# Mutations in an antibody Fv designed against an Oligella DUF4298 protein

## Starting design

The starting design is an antibody Fv that sits against a largely helical surface of a DUF4298 domain-containing protein from Oligella.

Target sequence: MEQQFKHIKQMEHILNQMNELMETLRTTHAQWAEVQADYDALVSYYGSAQWHADNEAYDRGELPKDLPCGVLSEDAVFNLIAEQQAVAVEFVKLGAEILSK

Starting Fv: VH: EVQLQESGPSLVKPSQTLSLTCSVTGDSITSAVWSWIRKFPGNKLEYMGYITYSGSTLYHPSLKSRISITRDTSKNQYYLQLNSVTTEDTATYYCARSPLRYWGQGTSVTVSS VL: DIVLTQSPATLSVTPGDSVSLSCRASQSVSDHLHWYQQKSHESPRLLIKYVSTLESGIPSRFSGSGSGTDFTLSINSVETEDFGMYFCQQFQSLRLTFGGGTKLEIK

Backbone model:
């Protein structure tokens, strides 16, 4: 009896996994969209006059000893920009595949 | 302290696949974005694409169907694969850490029968 | 892609001359522009970062200026070791592009 209906349990499990994934993606997408203004501010800061002035202050030893300043590195913000672009391209590719079927 | 070194064949026949290795020392490839650039005869430089610290890639659209950039974090190496090469792919190939302060020495590749 | 146009293509000078090399972008690249020197059989060497900041170890006779779309590399009193190729490169776009280069050669 239970063996002839094992496929229903298997399909129900897949349905539940897909529903959980869709909820996670919707939540993450909303967070990603919401942070874009802060991201734009970070990109504008990188390589700006203020960013250069802050690097000069770092070089003169003027920053507080315990201030995290990884944002002043020459490549940390660039690396983030590259990562966001590459991830966005992968989502476009997956979206196109799903919609074309 | 960061050093990059290209290795691979110097001669590849048309229609074959060009495969190059970049060996990185002095830093982890999971800490930055790593690129491939090539210089054609006549001194034109072309940015081919990159692999990010998380392993995501982006390729120049003109190469999109032929290029693959991959990595092996346990060996601290990343790779270029360029399929279906022609004589127009003859160039010096460089690996580099973006935004392009650290470059390898370059490796000359000739595509010829 | 952002097109970088360098001029002149070739610049013939005598050591001791002062020169300026031009790089013009098809759209604004803000301050995200580097200058490289490449001598025969060598990899590119970073000279100027972020338009005007001298890379460590580069002689003070090199300087950079400009913003947005128009950029200049200047060499005050060219020395024999300065002959070679010069490239500008933008990183405002993740599709990094290079200028076509200026060859600095002895007259």
């Amino acid at each position: 009896m239970e063996q002839q209906f094992k496929h229903i349990k298997q399909m129900e499990h897949i349905l539940n996994q897909m529903n959980e994934l869709m909820e996670t993606l919707r939540t993450t997408h909303a967070q990603w969209a919401e942070v874009q203004a802060d991201y734009d501010a970070l990109v504008s800061y990188y390589g700006s006059a203020q960013w250069h002035a802050d690097n000069e202050a770092y070089d003169r030893g003027e920053l507080p000893k315990d201030l995290p300043c990884g944002v002043l590195s020459e490549d940390a913000v660039f690396n983030l920009i590259a990562e966001q672009q590459a991830v966005a391209v992968e989502f476009v590719k997956l979206g196109a595949e799903i919609l074309s079927k | 302290e960061v050093q990059l070194q290209e290795s691979g064949p110097s001669l590849v026949k048309p229609s074959q696949t060009l495969s190059l290795t970049c060996s990185v020392t002095g830093d982890s490839i999971t800490s930055a974005v790593w690129s491939w650039i090539r210089k054609f005869p006549g001194n034109k430089l072309e940015y081919m694409g990159y692999i990010t610290y998380s392993g995501s890639t982006l390729y120049h659209p003109s190469l999109k169907s032929r290029i693959s950039i991959t990595r092996d974090t346990s060996k601290n190496q990343y790779y270029l694969q360029l399929n279906s090469v022609t004589t127009e792919d003859t160039a010096t190939y460089y690996c580099a850490r973006s935004p392009l302060r650290y470059w390898g020495q370059g490796t000359s590749v000739t595509v010829s029968s | 892609d952002i097109v970088l146009t360098q001029s002149p293509a070739t610049l013939s000078v005598t050591p001791g001359d002062s020169v300026s090399l031009s790089c013009r972008a098809s759209q604004s690249v803000s301050d995200h522009l580097h200058w490289y020197q490449q001598k025969s059989h060598e990899s590119p060497r970073l000279l100027i970062k972020y338009v005007s900041t001298l890379e460590s170890g580069i002689p003070s006779r090199f300087s950079g200026s400009g913003s947005g779309t128009d950029f200049t590399l200047s060499i005050n009193s060219v020395e024999t070791e300065d002959f070679g190729m010069y490239f500008c490169q933008q990183f405002q776009s993740l599709r990094l592009t290079f200028g076509g280069g200026t060859k600095l050669e002895i007259k």

Binder residues carry the prefix H: (heavy chain) or L: (light chain), and unprefixed residues belong to the target. Numbering runs sequentially along each chain, without an antibody numbering scheme. All structures are computed, and each effect comes from comparing predicted interfaces, with nothing measured experimentally.

CDR-H2 lies along a target helix, where H:Tyr50 hydrogen-bonds to the Ala82 backbone and H:Thr52 and H:Ser54 to Glu83. In CDR-H3, H:Arg97 and H:Arg101 form salt bridges with Asp75 and Glu74. Phe78 is surrounded by CDR-H3 and CDR-L3, while L:His32 and L:Tyr50 meet the region from Tyr46 to His52. Each variant is compared with the parent sequence, meaning the best design up to that point.

## L:L94R

L:L94R is likely a setback. L:Leu94, in CDR-L3, rests against Phe78, Ile81, Ala82 and Gln85, whereas the arginine variant cannot be placed reliably on the target. Its contacts are therefore unknown, but a long, charged side chain plausibly fits poorly on this mostly nonpolar patch. Leucine is retained.

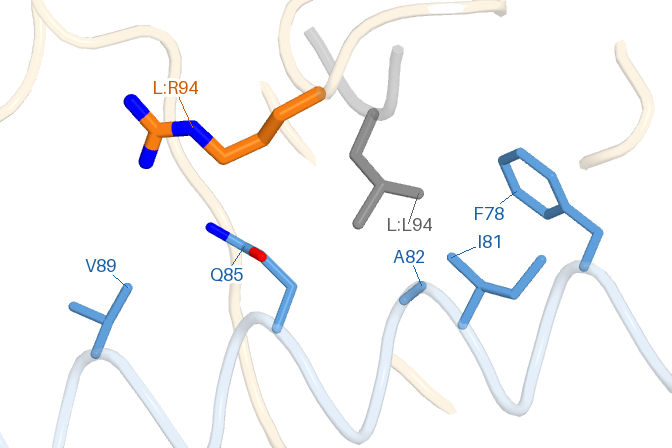
L:L94R is overlaid on the parent pose near Phe78, Ile81, Ala82, Gln85 and Val89, with the old side chain gray, the new one orange and target residues blue. Dashes in these pictures mark polar contacts in a single prediction; a bond that most other predictions lack is treated as absent in the text.

## L:Y50F

Scoring L:Y50F suggests better binding to the target. The CDR-L2 tyrosine hydrogen-bonds to Tyr46 and the Glu74 backbone while contacting Gly47, Trp51 and His52. Phenylalanine gives up the hydrogen bonds, keeps the other contacts and settles against Tyr46. The ring thus seems to matter more than its hydroxyl, and the variant becomes the parent sequence.

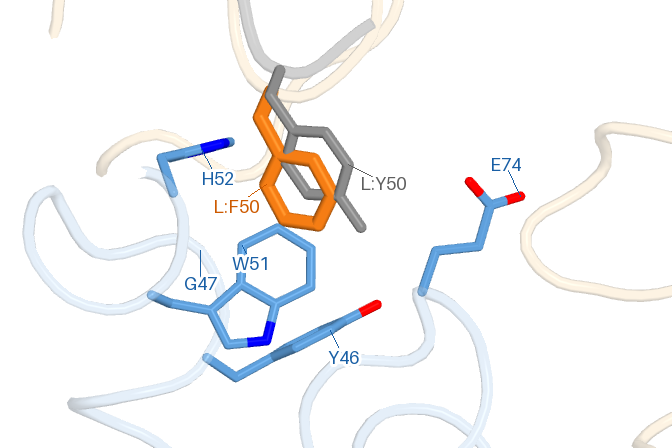
L:Y50F is shown with Tyr46, Gly47, Trp51, His52 and Glu74.

## H:S56L

The H:S56L variant is predicted to bind the target better. H:Ser56, in CDR-H2, only grazes Glu83, Ala86 and Val87. Leucine reaches far enough to lie against Ala86 and Val87, probably burying nonpolar helix surface that serine leaves exposed. The mutation is carried forward.

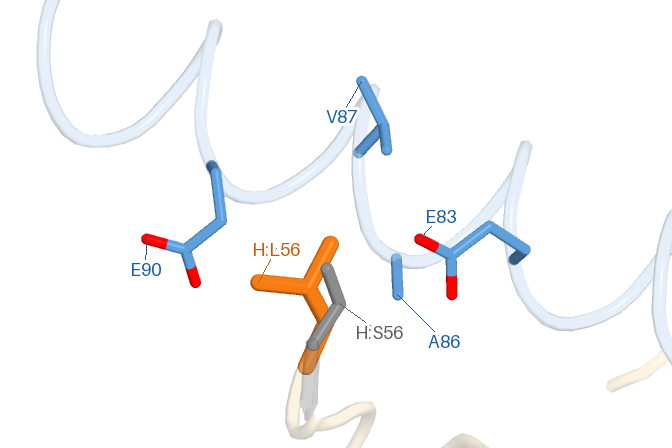
H:S56L is shown with Glu83, Ala86, Val87 and Glu90.

## H:T52E + H:Y53N

The double mutant H:T52E + H:Y53N is classified as affinity-reducing in the prediction. H:Glu52 still contacts Ala82 and Glu83, but replaces threonine's hydrogen bond with a negative charge beside Glu83. H:Asn53 keeps tyrosine's contact with Asn79 and loses that with Glu83. The H:Ser54 hydrogen bond to Glu83 and the L:Leu94 contact with Gln85 also disappear. Charge repulsion is a plausible cause, although neither mutation is tested alone. Both are discarded.

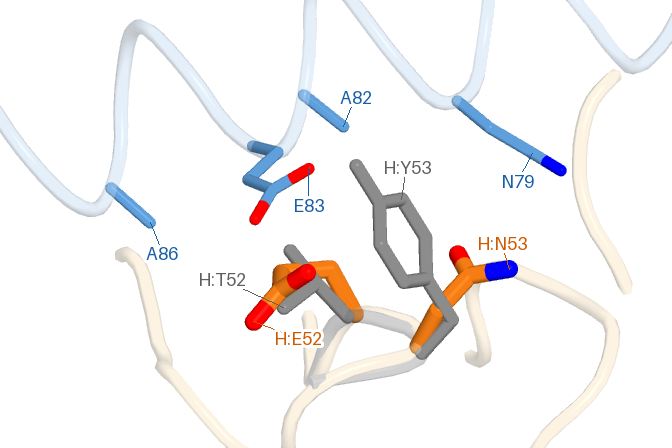
H:T52E + H:Y53N is shown with Asn79, Ala82, Glu83 and Ala86.

## H:Y53L

H:Y53L is likely a wash. Tyrosine spans Asn79 and Glu83, while leucine reaches only Asn79. The aromatic ring and its contact with Glu83 appear to contribute little, and the parent sequence stands.

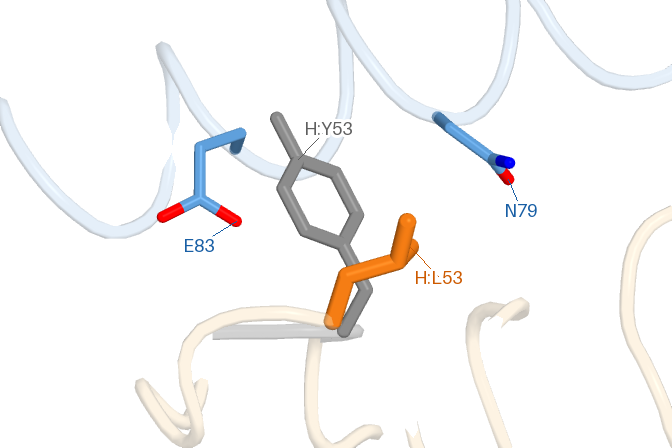
H:Y53L is shown with Asn79 and Glu83.

## H:S98L

Scoring H:S98L suggests essentially unchanged binding. Serine and leucine both contact Phe78 from CDR-H3, but in the variant H:Val33 loses its own contact with that ring. The larger side chain may simply trade one contact for another. Serine is kept.

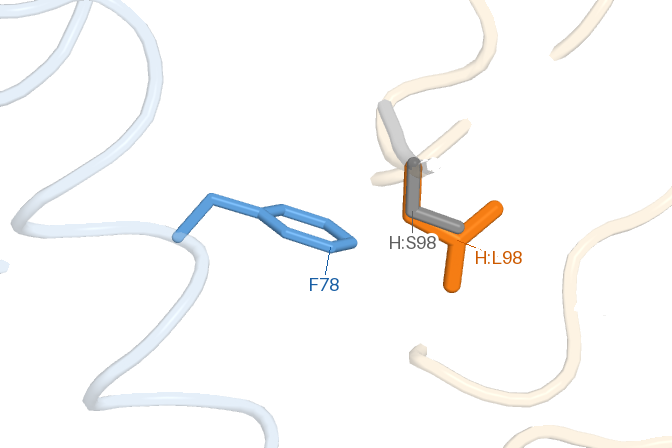
H:S98L is shown with Phe78.

## H:S54A

The H:S54A variant is expected to bind the target worse. Removing the serine hydroxyl abolishes its hydrogen bond to Glu83 and leaves alanine in only marginal contact. A small donor next to this carboxylate appears valuable, so H:Ser54 stays.

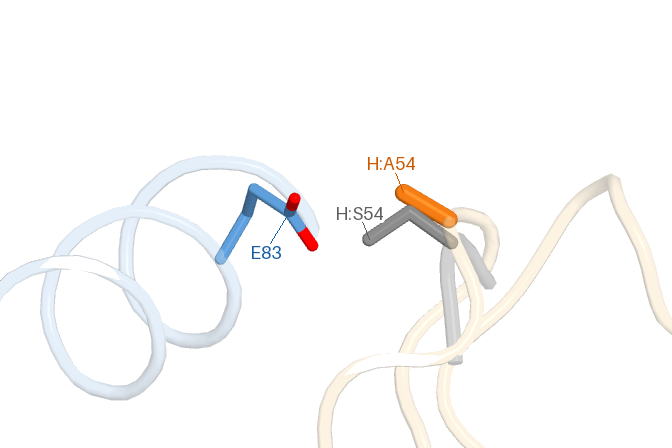
H:S54A is shown with Glu83.

## L:L96F

The predicted classification of L:L96F is affinity-neutral. In the parent sequence, L:Leu96 of CDR-L3 only brushes Phe78, whereas phenylalanine makes firm contact. L:His32 also gains contact with Val43 and a hydrogen bond to its backbone. However, L:Leu94 loses Phe78 and L:Lys49 loses Glu74, so the gains and losses may cancel. The mutation is not adopted.

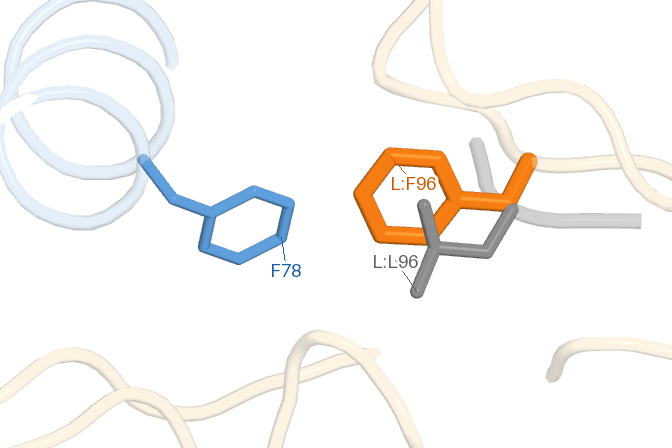
L:L96F is shown with Phe78.

## H:Y53K

H:Y53K likely makes little difference. Lysine keeps the Asn79 contact, loses the Glu83 contact and forms no salt bridge with that nearby acid. Elsewhere, H:Ser54 gains a backbone hydrogen bond to Glu83 and H:Pro99 meets Asp75. Tyrosine is retained, but the position looks tolerant, which points indirectly to H:T52E as the cause of the earlier double mutant's decline.

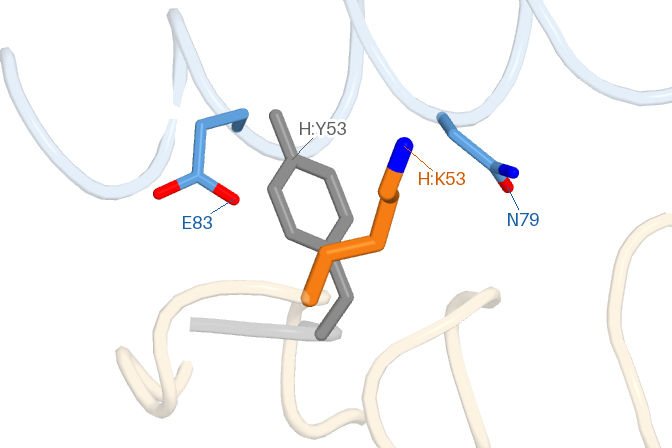
H:Y53K is shown with Asn79 and Glu83.

## L:F50V

Scoring L:F50V suggests poorer binding. Phenylalanine contacts Tyr46, Gly47, Trp51, His52 and Glu74 in the parent sequence, and valine keeps only Gly47 and His52. A new hydrogen bond from L:Thr53 to His52 does not compensate. The site seems to need the breadth of an aromatic ring, and the mutation is dropped.

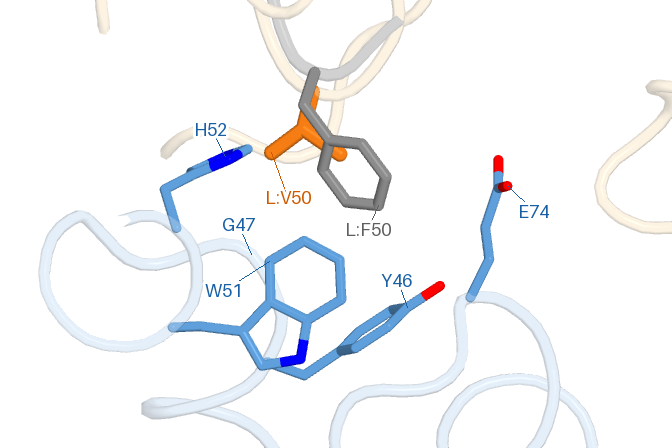
L:F50V is shown with Tyr46, Gly47, Trp51, His52 and Glu74.

## H:L56I

The H:L56I variant binds the target worse in the prediction. Isoleucine keeps Ala86 but loses Val87, although H:Leu58 gains contact with Ala86. The two side chains are isomers, so shape is the probable explanation: isoleucine branches nearer the backbone and, like serine, fails to cover Val87. Leucine remains.

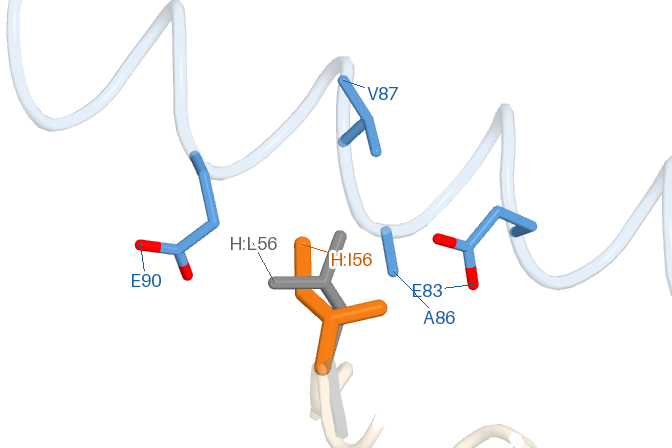
H:L56I is shown with Glu83, Ala86, Val87 and Glu90.

## H:R101K + L:T53V

H:R101K + L:T53V is classified as affinity-neutral by computation. The H:Arg101 salt bridge to Glu74 is lost, and lysine finds no persistent partner on the target. At L:53, threonine and valine alike only skim His52. The salt bridge may be dispensable, although the paired mutations could mask each other. Neither is kept.

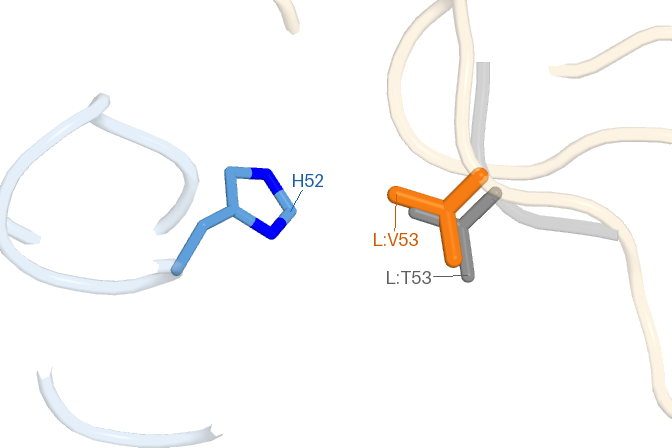
L:T53V is shown with His52.

## L:F50Y + L:L94G

L:F50Y + L:L94G is likely an improvement. The restored tyrosine keeps the contacts of phenylalanine and again hydrogen-bonds to Tyr46. Glycine gives up leucine's packing against Phe78, Ile81, Ala82 and Gln85, remaining only loosely near Ile81 and Gln85. H:Pro99 gains contact with Glu74, L:Asp31 meets Gly47, and L:His32 hydrogen-bonds to the Val43 backbone. Packing between H:Thr52 and Glu83, and between L:Lys49 and Glu74, is lost.

Removing bulk from CDR-L3 may let the Fv settle differently, consistent with the poor result for arginine at L:94. Glycine is not tested alone, however, and tyrosine fared worse than phenylalanine in the earlier background, so the gain belongs to the pair. Both mutations enter the parent sequence.

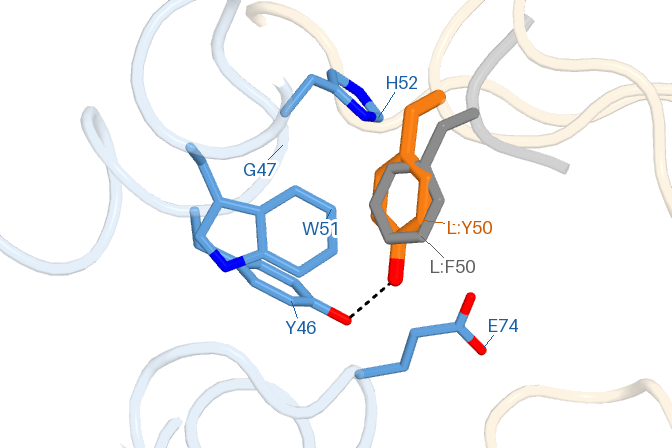
L:F50Y is shown with Tyr46, Gly47, Trp51, His52 and Glu74.

## H:R101S + L:S93L

Scoring H:R101S + L:S93L suggests about the same binding. H:Ser101 cannot maintain arginine's salt bridge to Glu74, and L:Leu93, like the serine it replaces, hardly engages Ile81 or Gln85. L:Lys49 gains contact with Glu74 as H:Pro99 loses it, and L:Phe91 exchanges Ile81 and Ala82 for Tyr46. The H:Arg101 salt bridge again appears nonessential. The parent sequence is unchanged.

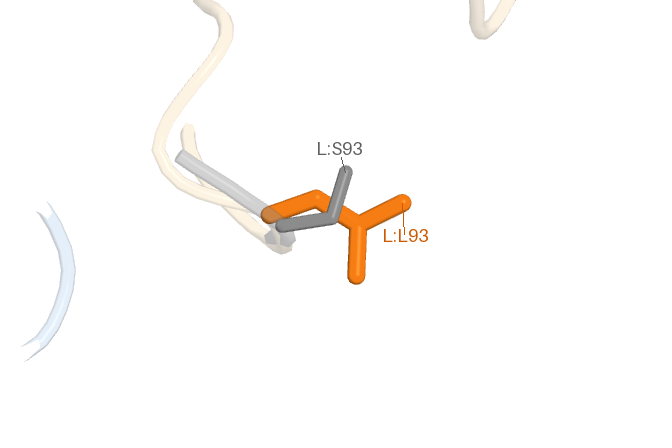
L:S93L is shown with no target residue close enough to be drawn.

## H:A32N

The H:A32N variant is predicted to bind about as well as the parent sequence. Alanine, in CDR-H1, makes scant contact with Asn79, and asparagine forms a hydrogen bond to it. Meanwhile, the H:Ser31 backbone loses its bond to Asn79 and H:Pro99 loses Glu74. One hydrogen bond apparently substitutes for another, and alanine is kept.

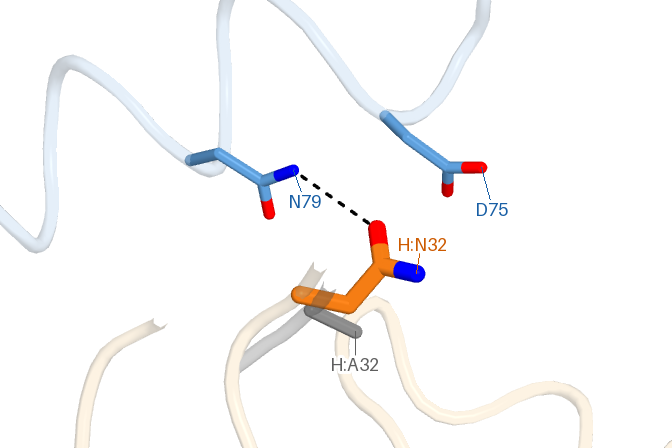
H:A32N is shown with Asp75 and Asn79.

## Final design

The best design is the L:F50Y + L:L94G variant, which inherits H:S56L. Because L:50 has reverted to tyrosine, it differs from the start only by H:S56L + L:L94G. Its interface is modelled with confidence, and its predicted binding is far better than that of the starting design.

Final Fv: VH: EVQLQESGPSLVKPSQTLSLTCSVTGDSITSAVWSWIRKFPGNKLEYMGYITYSGLTLYHPSLKSRISITRDTSKNQYYLQLNSVTTEDTATYYCARSPLRYWGQGTSVTVSS VL: DIVLTQSPATLSVTPGDSVSLSCRASQSVSDHLHWYQQKSHESPRLLIKYVSTLESGIPSRFSGSGSGTDFTLSINSVETEDFGMYFCQQFQSGRLTFGGGTKLEIK

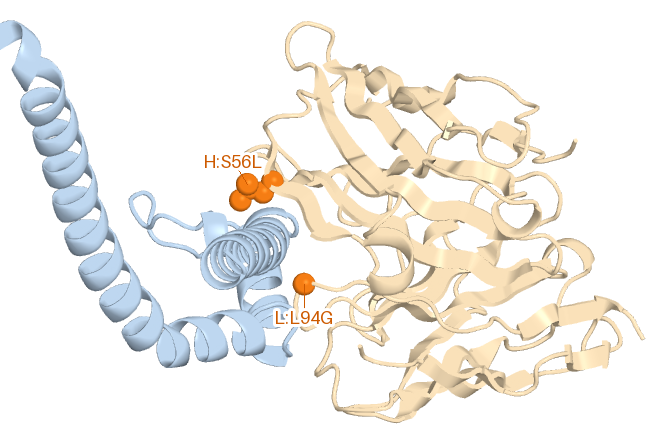
The final complex is shown with the target pale blue, the binder pale orange and side chains that differ from the start as orange spheres.

## What the predictions favor

The predictions favor an aromatic ring at L:50 spanning Tyr46, Gly47, Trp51 and His52, with the choice between tyrosine and phenylalanine apparently depending on context. They favor leucine at H:56 to cover Ala86 and Val87, and small hydrogen-bond donors facing Glu83, clearly at H:54 and probably at H:52. Glycine is favored at L:94 when paired with L:Tyr50.

In the final model, H:Val33, H:Ser98, H:Pro99 and L:Phe91 surround Phe78, and added bulk nearby at H:98 or L:96 brings no predicted gain. The H:Arg97 salt bridge to Asp75 and the H:Tyr50 bond to the Ala82 backbone are present but untested. H:53 and H:101 appear tolerant of substitution. The predictions argue against arginine at L:94, valine at L:50, serine or isoleucine at H:56, loss of the H:54 hydroxyl and, by inference, a negative charge beside Glu83.